A tyrosine on one of the target's helices lay at the heart of this site, where a serine, a pair of leucines and a phenylalanine of the starting binder converged on it. The target was a glutathione S-transferase family protein from Pseudomonadota, and the binder was a helical minibinder of 94 residues. Every structure and binding effect described here was predicted by computation, not measured.

The target sequence: MEPVLFYGVPQGCSFGSIVALEWLGKPYRLCRMEMMEQPWDARFAKVNPRFKTPALLTEDDETLSESLAILLHAASRNPEHPLGVRHGSAEADRLHQMLSYLVSDFFAAFNPLWVLYDGAAGIGPLADKGVDASHQELLLTVARTDIAEQCAYLDGLLADRQWLLGERSVADAYLAGVGRWVAYHNRNYGLFELEGAYQNLAGYLRRLDDDPAVQFARAIERGEQPVGQGHFKGHVSLRELESRLVA

The starting binder: VDQDLLFSLYLLFKNREGFKRWMRRENKKKVKSKKSEKKLEKRIEKLADIIFSPNFMKNLKKFLDEQEIKGWNFEIVLKLMGEFVEYLEKKYLN

Folding the sequences together gives this model.
């Protein structure tokens, strides 16, 4: 059976997984999760009891969650593909290292801003505990400093290469998604000028914007009917997948 | 529709307790007695029932179609949140 990627909209962490599946070029289906239509369909608990996307129903009817796990799975199941890695190889170690960095350092650097957003909007649990302007400024300062450090690191790395590991990998697919948070939070908080301060990273992200898989993923997020250059077999609903989710 | 704008609105409406917390903060000055507090809580529950229902996206789309958004930031997103809640209240609760 084709694997099914469950992706959340509007914009979310599932983007890189769609890009990776398009680059991989093997048959896959998508299941769209409208995150704003709450509560979510209760059947999704069989996919991921934490009710988060991305999630993957594999060819073997196993469920996986977490972008890092899904991307490593895609690469390890396809060792002969240019995006693939052989289990236990040095290439697999370098991919794991880069993806771990992108999750634990780059993506995590935005964490104080999500807390700030909730607090400033008055919706988070900390809003009731007297989070004031000085607390908000502290969160912003911590995040700005950490994000700038990660952007500087990636900018330096990309000075002499087109792809994070030298050749295109699923790490680039992940960064195509999470790299969008820099522009998003800049809109909200004015952190820095990406184009002026981190020219190599900015150029890298612009090149990705022209990538057919990235354009396909954006069209999917918007609810359009793109064809793509991968092997997308069409959408499937949770209802249609019910028999595959009963182990 | 701008996916970043939709995501920003999602973050404001992603769970019932967050919405209720926001409503209490927005109406803090209007609560001067236990009677007005109880009235506010009843209003909040009715609005939450409308928001956390299958009609949410239909309502949001219709509301956004009536707006002329030329650019947005966090301040504009918060304004839209308030206006959308008023739109729902007018439409369903008079």
């Amino acid at each position: 059976m084709e694997p099914v990627l469950f992706y959340g909209v509007p914009q979310g962490c599932s983007f890189g997984s769609i890009v990776a599946l398009e680059w991989l070029g093997k048959p896959y289906r998508l299941c769209r999760m409208e995150m704003m239509e709450q509560p979510w369909d209760a059947r999704f608990a069989k996919v991921n009891p934490r009710f988060k996307t991305p999630a993957l129903l594999t060819e073997d009817d196993e469920t996986l969650s977490e972008s890092l796990a899904i991307l490593l799975h895609a690469a390890s199941r396809n060792p002969e593909h240019p995006l693939g890695v052989r289990h236990g190889s040095a290439e697999a170690d370098r991919l794991h290292q880069m993806l771990s960095y992108l999750v634990s350092d780059f993506f995590a650097a935005f964490n104080p801003l999500w807390v700030l957003y909730d607090g400033a909007a008055g919706i988070g649990p900390l809003a009731d505990k007297g989070v004031d302007a000085s607390h908000q400024e502290l969160l912003l300062t911590v995040a700005r400093t950490d994000i700038a450090e990660q952007c500087a690191y990636l900018d330096g790395l990309l000075a002499d290469r087109q792809w994070l590991l030298g050749e295109r990998s699923v790490a680039d697919a992940y960064l195509a998604g999470v790299g969008r948070w820099v522009a998003y939070h800049n809109r909200n908080y004015g952190l820095f000028e990406l184009e002026g301060a981190y020219q190599n990273l900015a150029g890298y992200l612009r090149r990705l914007d022209d990538d057919p898989a990235v354009q396909f993923a954006r069209a999917i997020e918007r609810g359009e009917q793109p064809v793509g250059q991968g092997h997308f077999k069409g959408h499937v609903s949770l209802r249609e997948l019910e028999s595959r989710l009963v182990a | 529709v701008d996916q970043d704008l939709l995501f920003s609105l999602y973050l404001l409406f992603k769970n019932r307790e967050g919405f209720k917390r926001w409503m209490r903060r927005e109406n803090k000055k209007k609560v001067k007695s236990k009677k007005s507090e109880k009235k506010l809580e009843k209003r909040i529950e009715k609005l939450a029932d409308i928001i956390f229902s299958p009609n949410f996206m239909k309502n949001l789309k219709k509301f956004l179609d009536e707006q002329e958004i030329k650019g947005w930031n966090f301040e504009i997103v918060l304004k839209l949140m308030g206006e959308f809640v008023e739109y729902l209240e007018k439409k369903y609760l008079n």

That tyrosine was the target's Y117. The binder's first helix lay against it and against the target's W114, W181 and Y184, and also reached a loop carrying M36. Each round made one swap in the best design so far, called the parent.

The first round swapped F to M at position 56, in the binder's fourth helix. Judged against the parent, the variant's predicted hold was neither firmer nor looser. The methionine rested against the target's M36 as the phenylalanine had, which suggested that this contact did not need an aromatic ring. The parent was retained.

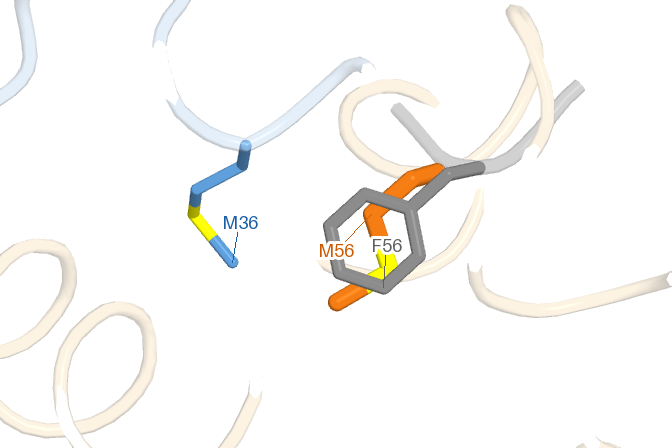
F to M at binder position 56 beside the target's M36, with the old side chain in gray, the new one in orange and the target in blue. Each close-up shows one of several predicted models, with close polar atoms joined by dashes; the text goes by what most predictions agree on, which may be fewer bonds.

The second round swapped L to I at position 12, in the first helix. The change seemed to do nothing for predicted binding. Leucine had leaned on the target's Y117, and isoleucine reached A121 and I123 as well. Hydrogen bonds shifted elsewhere, with the binder's S8 losing one to Y117 while its R25 and F74 gained others. The broader contact brought no net benefit, and leucine stayed.

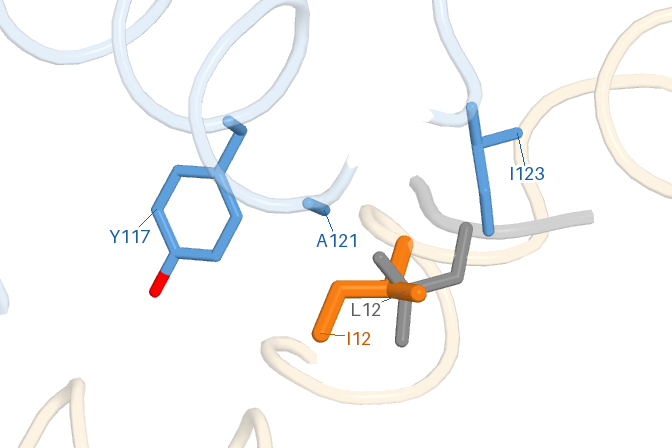
L to I at binder position 12, with the target's Y117, A121 and I123.

With H in place of F at position 74, in the fifth helix, the modelled binder appeared to bind just as tightly. The more polar ring kept the contacts with the target's Y117 and N188 and gave up A120, while a backbone hydrogen bond to N188 appeared. Loss and gain may have cancelled, and the parent stood.

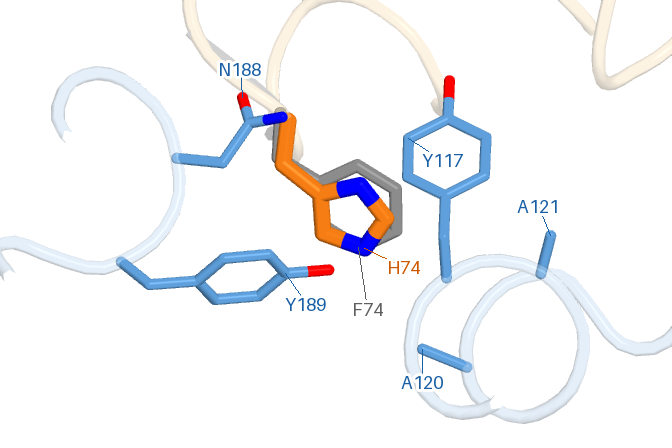
F to H at binder position 74, among the target's Y117, A120, A121, N188 and Y189.

Swapping V to Y at position 77, along the same helix, gave no predicted gain and no loss. Valine had only grazed the target's Y117, whereas tyrosine lay against it and formed a hydrogen bond with N188. Such a bond replaces bonds to water, which may explain why it earned so little. The swap was set aside.

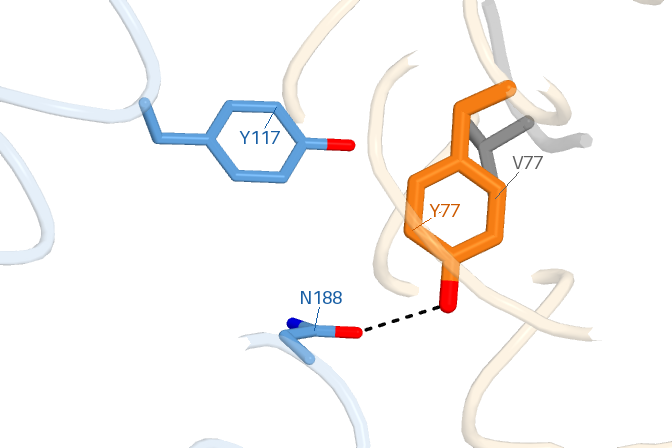
V to Y at binder position 77, with the target's Y117 and N188.

The fifth round returned to position 56 and swapped F to V. Predicted affinity turned out higher. Valine kept the contact with the target's M36 and added E37, and the binder's F13 now met M36 too. Since the long methionine had made no difference here, the likely advantage was compactness, which could have let the target's loop settle closer. This variant became the parent.

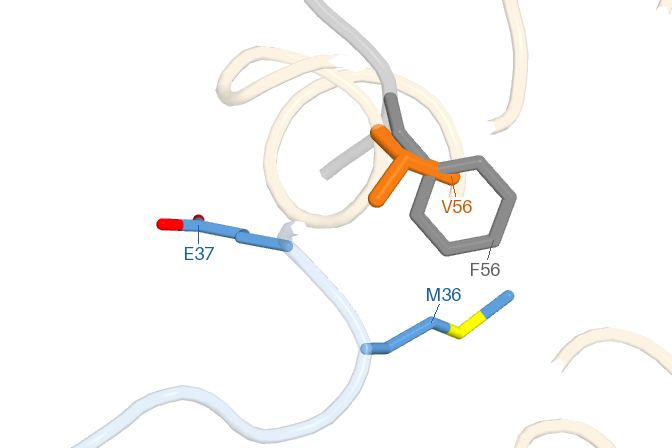
F to V at binder position 56, beside the target's M36 and E37.

Next came F to V at position 7, in the first helix. The variant's computed hold on the target was looser than the parent's. Phenylalanine had nestled among the target's P10, Q11, W114, W181 and Y184, but valine no longer reached W114 or Y184. The binder's D4 and R21 also lost hydrogen bonds, although its K14 gained a salt bridge to D118. A small side chain probably left this aromatic pocket underfilled, and F7 was kept.

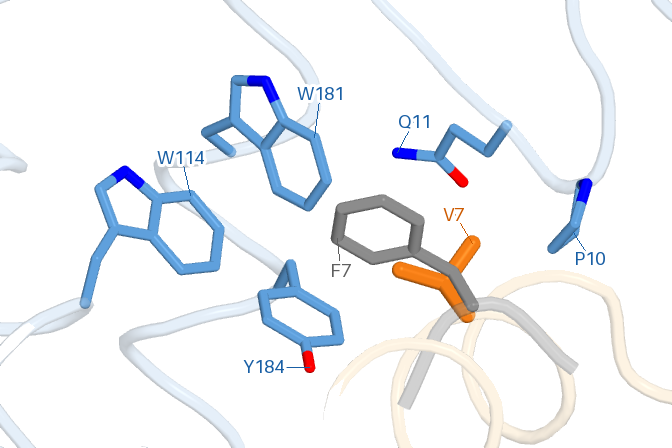
F to V at binder position 7, among the target's P10, Q11, W114, W181 and Y184.

The seventh round swapped S to H at position 53, in a binder loop, with no apparent effect on predicted binding. Both residues formed a hydrogen bond with the target's Q38 from main chain to main chain, an arrangement that asks little of the side chain. The K14 salt bridge to the target's D118 appeared here too, but the parent remained unchanged.

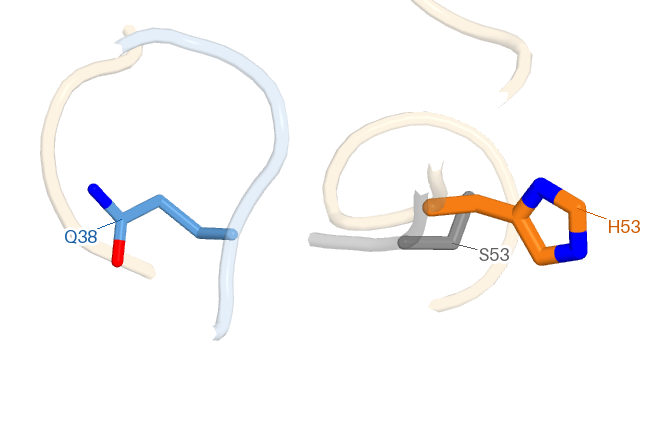
S to H at binder position 53, next to the target's Q38.

With the swap of W to F at position 72, in the loop before the fifth helix, the binder was predicted to bind more tightly. Tryptophan had rested on the target's Y184 and R187, and phenylalanine added N188. Near the binder's N terminus, D2 gained a salt bridge to R187, and Q3 gained packing and a backbone hydrogen bond with the target's Q11. The smaller ring may have allowed a closer fit along this edge. The swap was carried forward.

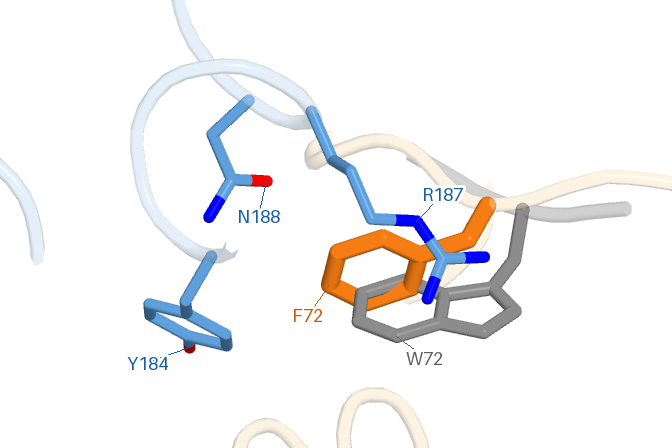
W to F at binder position 72, with the target's Y184, R187 and N188.

The ninth round swapped F to Y at position 52, in a loop, and produced a keeper that was expected to bind better. Either ring only brushed the target's Q38 and P39, and the binder's R21 lost a hydrogen bond to the backbone of G124. The contacts did not explain the improvement, but the variant became the parent.

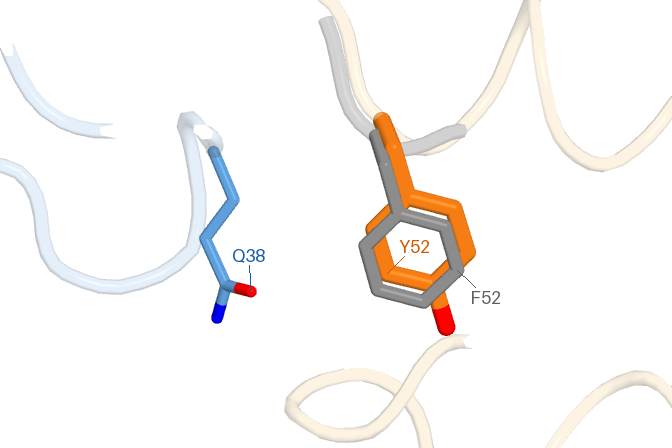
F to Y at binder position 52, near the target's Q38.

Following the swap of M to R at position 81, in the fifth helix, computed affinity came out higher. Methionine had made only glancing contact with the target's I123, whereas arginine formed a hydrogen bond with the backbone of A120. The binder's L12 settled against A120 and A121, and its K14 paired with D118. In exchange, its R21 lost bonds to I123 and D128, and its F74 lost one to N188. A long hydrogen-bond donor plausibly suited the exposed backbone near the end of this target helix. R81 joined the parent.

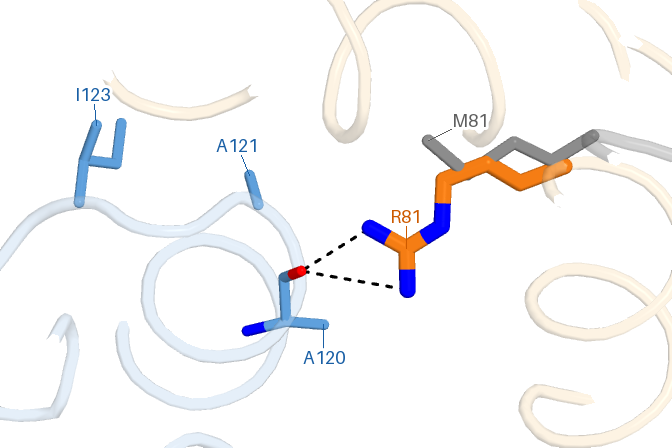
M to R at binder position 81, with the target's A120, A121 and I123.

The eleventh round swapped G to D at loop position 71, leaving the modelled grip neither stronger nor weaker. Glycine had no lasting contact with the target. Aspartate formed a salt bridge with R187, but the neighbouring binder residue F72 slipped off N188. With the binder's D2 and D4 already at R187, another acid may have had little to add, and glycine stayed.

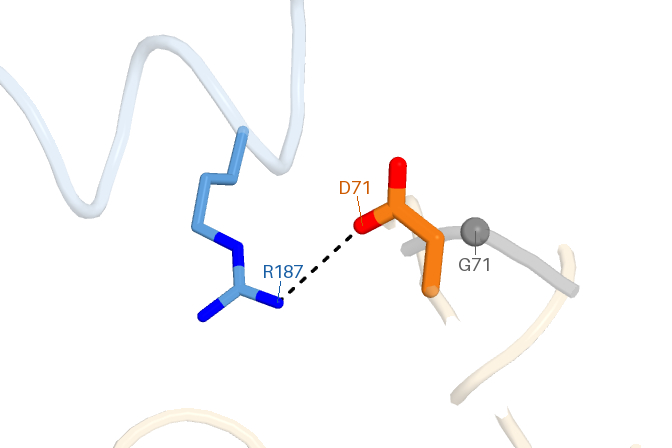
G to D at binder position 71, beside the target's R187.

A swap of Y to W at position 52 seemed neither to help nor to hurt predicted binding. In this parent the tyrosine rested on the target's Q38, and tryptophan did the same, although the binder's S53 lost its main-chain bond to that residue. The larger ring offered no evident advantage and was not adopted.

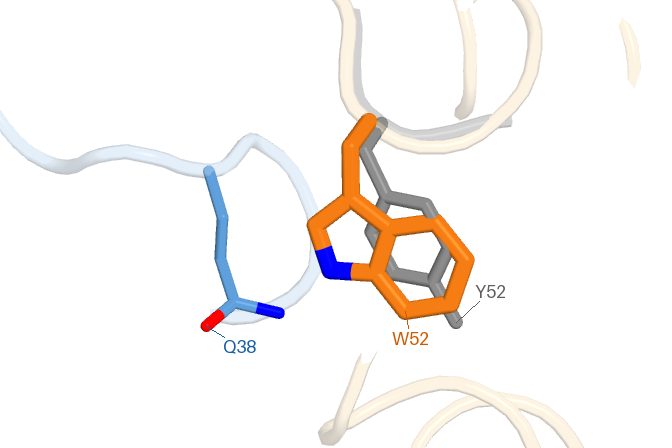
Y to W at binder position 52, against the target's Q38.

With R swapped to E at position 25, in the second helix, the binder was computed to bind about as tightly as before. Arginine had formed hydrogen bonds with the backbone of the target's G119 and A127, and glutamate made no persistent contact. Those bonds were apparently dispensable, perhaps because water could replace them. The parent kept its arginine.

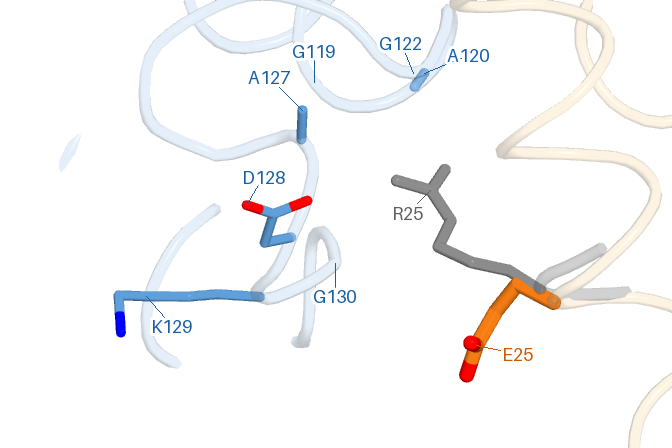
R to E at binder position 25, near the target's G119, A120, G122, A127, D128, K129 and G130.

The fourteenth round swapped D to Y at position 2, just before the first helix. This variant was dropped, as it was predicted to bind worse. Aspartate had formed a salt bridge with the target's R187, while tyrosine found no stable partner. The binder's Q3 and D4 also lost contacts with Q11, and D4 its packing against R187. New contacts by its F72 and F74 did not compensate. The charge pair had probably helped to hold the start of the helix in place.

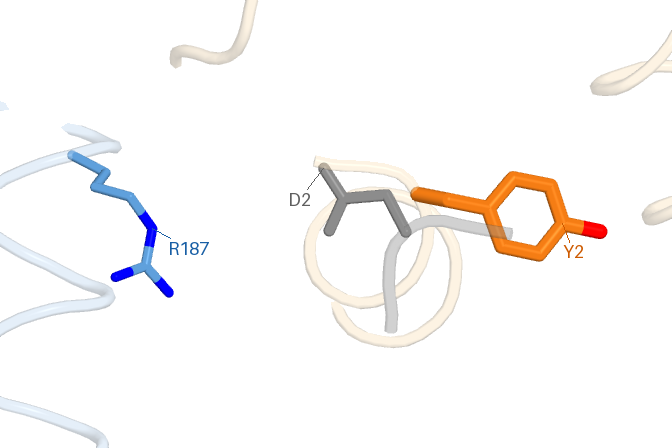
D to Y at binder position 2, with the target's R187.

The best design was therefore the one from the tenth round, carrying F to Y at position 52, F to V at position 56, W to F at position 72 and M to R at position 81. It was predicted to bind far better than the starting binder, and its interface was modelled with confidence.

The final binder: VDQDLLFSLYLLFKNREGFKRWMRRENKKKVKSKKSEKKLEKRIEKLADIIYSPNVMKNLKKFLDEQEIKGFNFEIVLKLRGEFVEYLEKKYLN

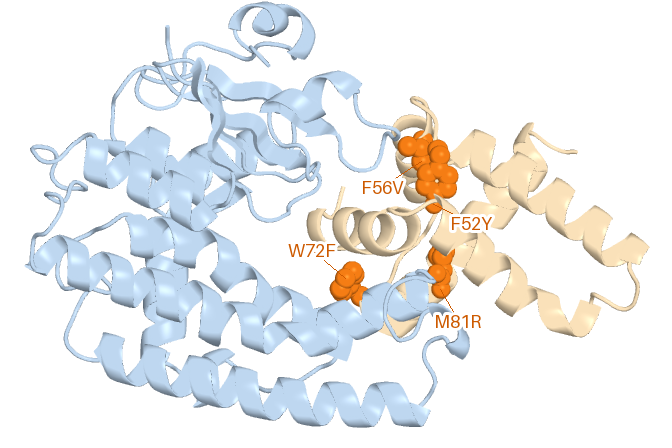
The whole final complex, with the target in pale blue, the binder in pale orange and the side chains that differ from the start as orange spheres.

Taken together, the predictions favored an interface built on the binder's first helix. A large ring at position 7 filled the pocket formed by the target's W114, W181 and Y184, while the binder's S8, L11, L12 and F74 gathered around Y117. An acid at position 2, alongside D4, answered the target's R187. Around this core, the models preferred a compact hydrophobic residue at binder position 56 against the target's M36, phenylalanine over tryptophan at 72, and arginine at 81 to reach the backbone of A120. Tyrosine or tryptophan served at 52, for reasons that remained unclear.

The swaps to avoid, by the same predictions, were those that shrank the ring at position 7 or gave up the acid at position 2. Binder positions 12, 25, 53, 71, 74 and 77 tolerated the alternatives tried without benefiting, so an added contact was not in itself enough to improve predicted binding.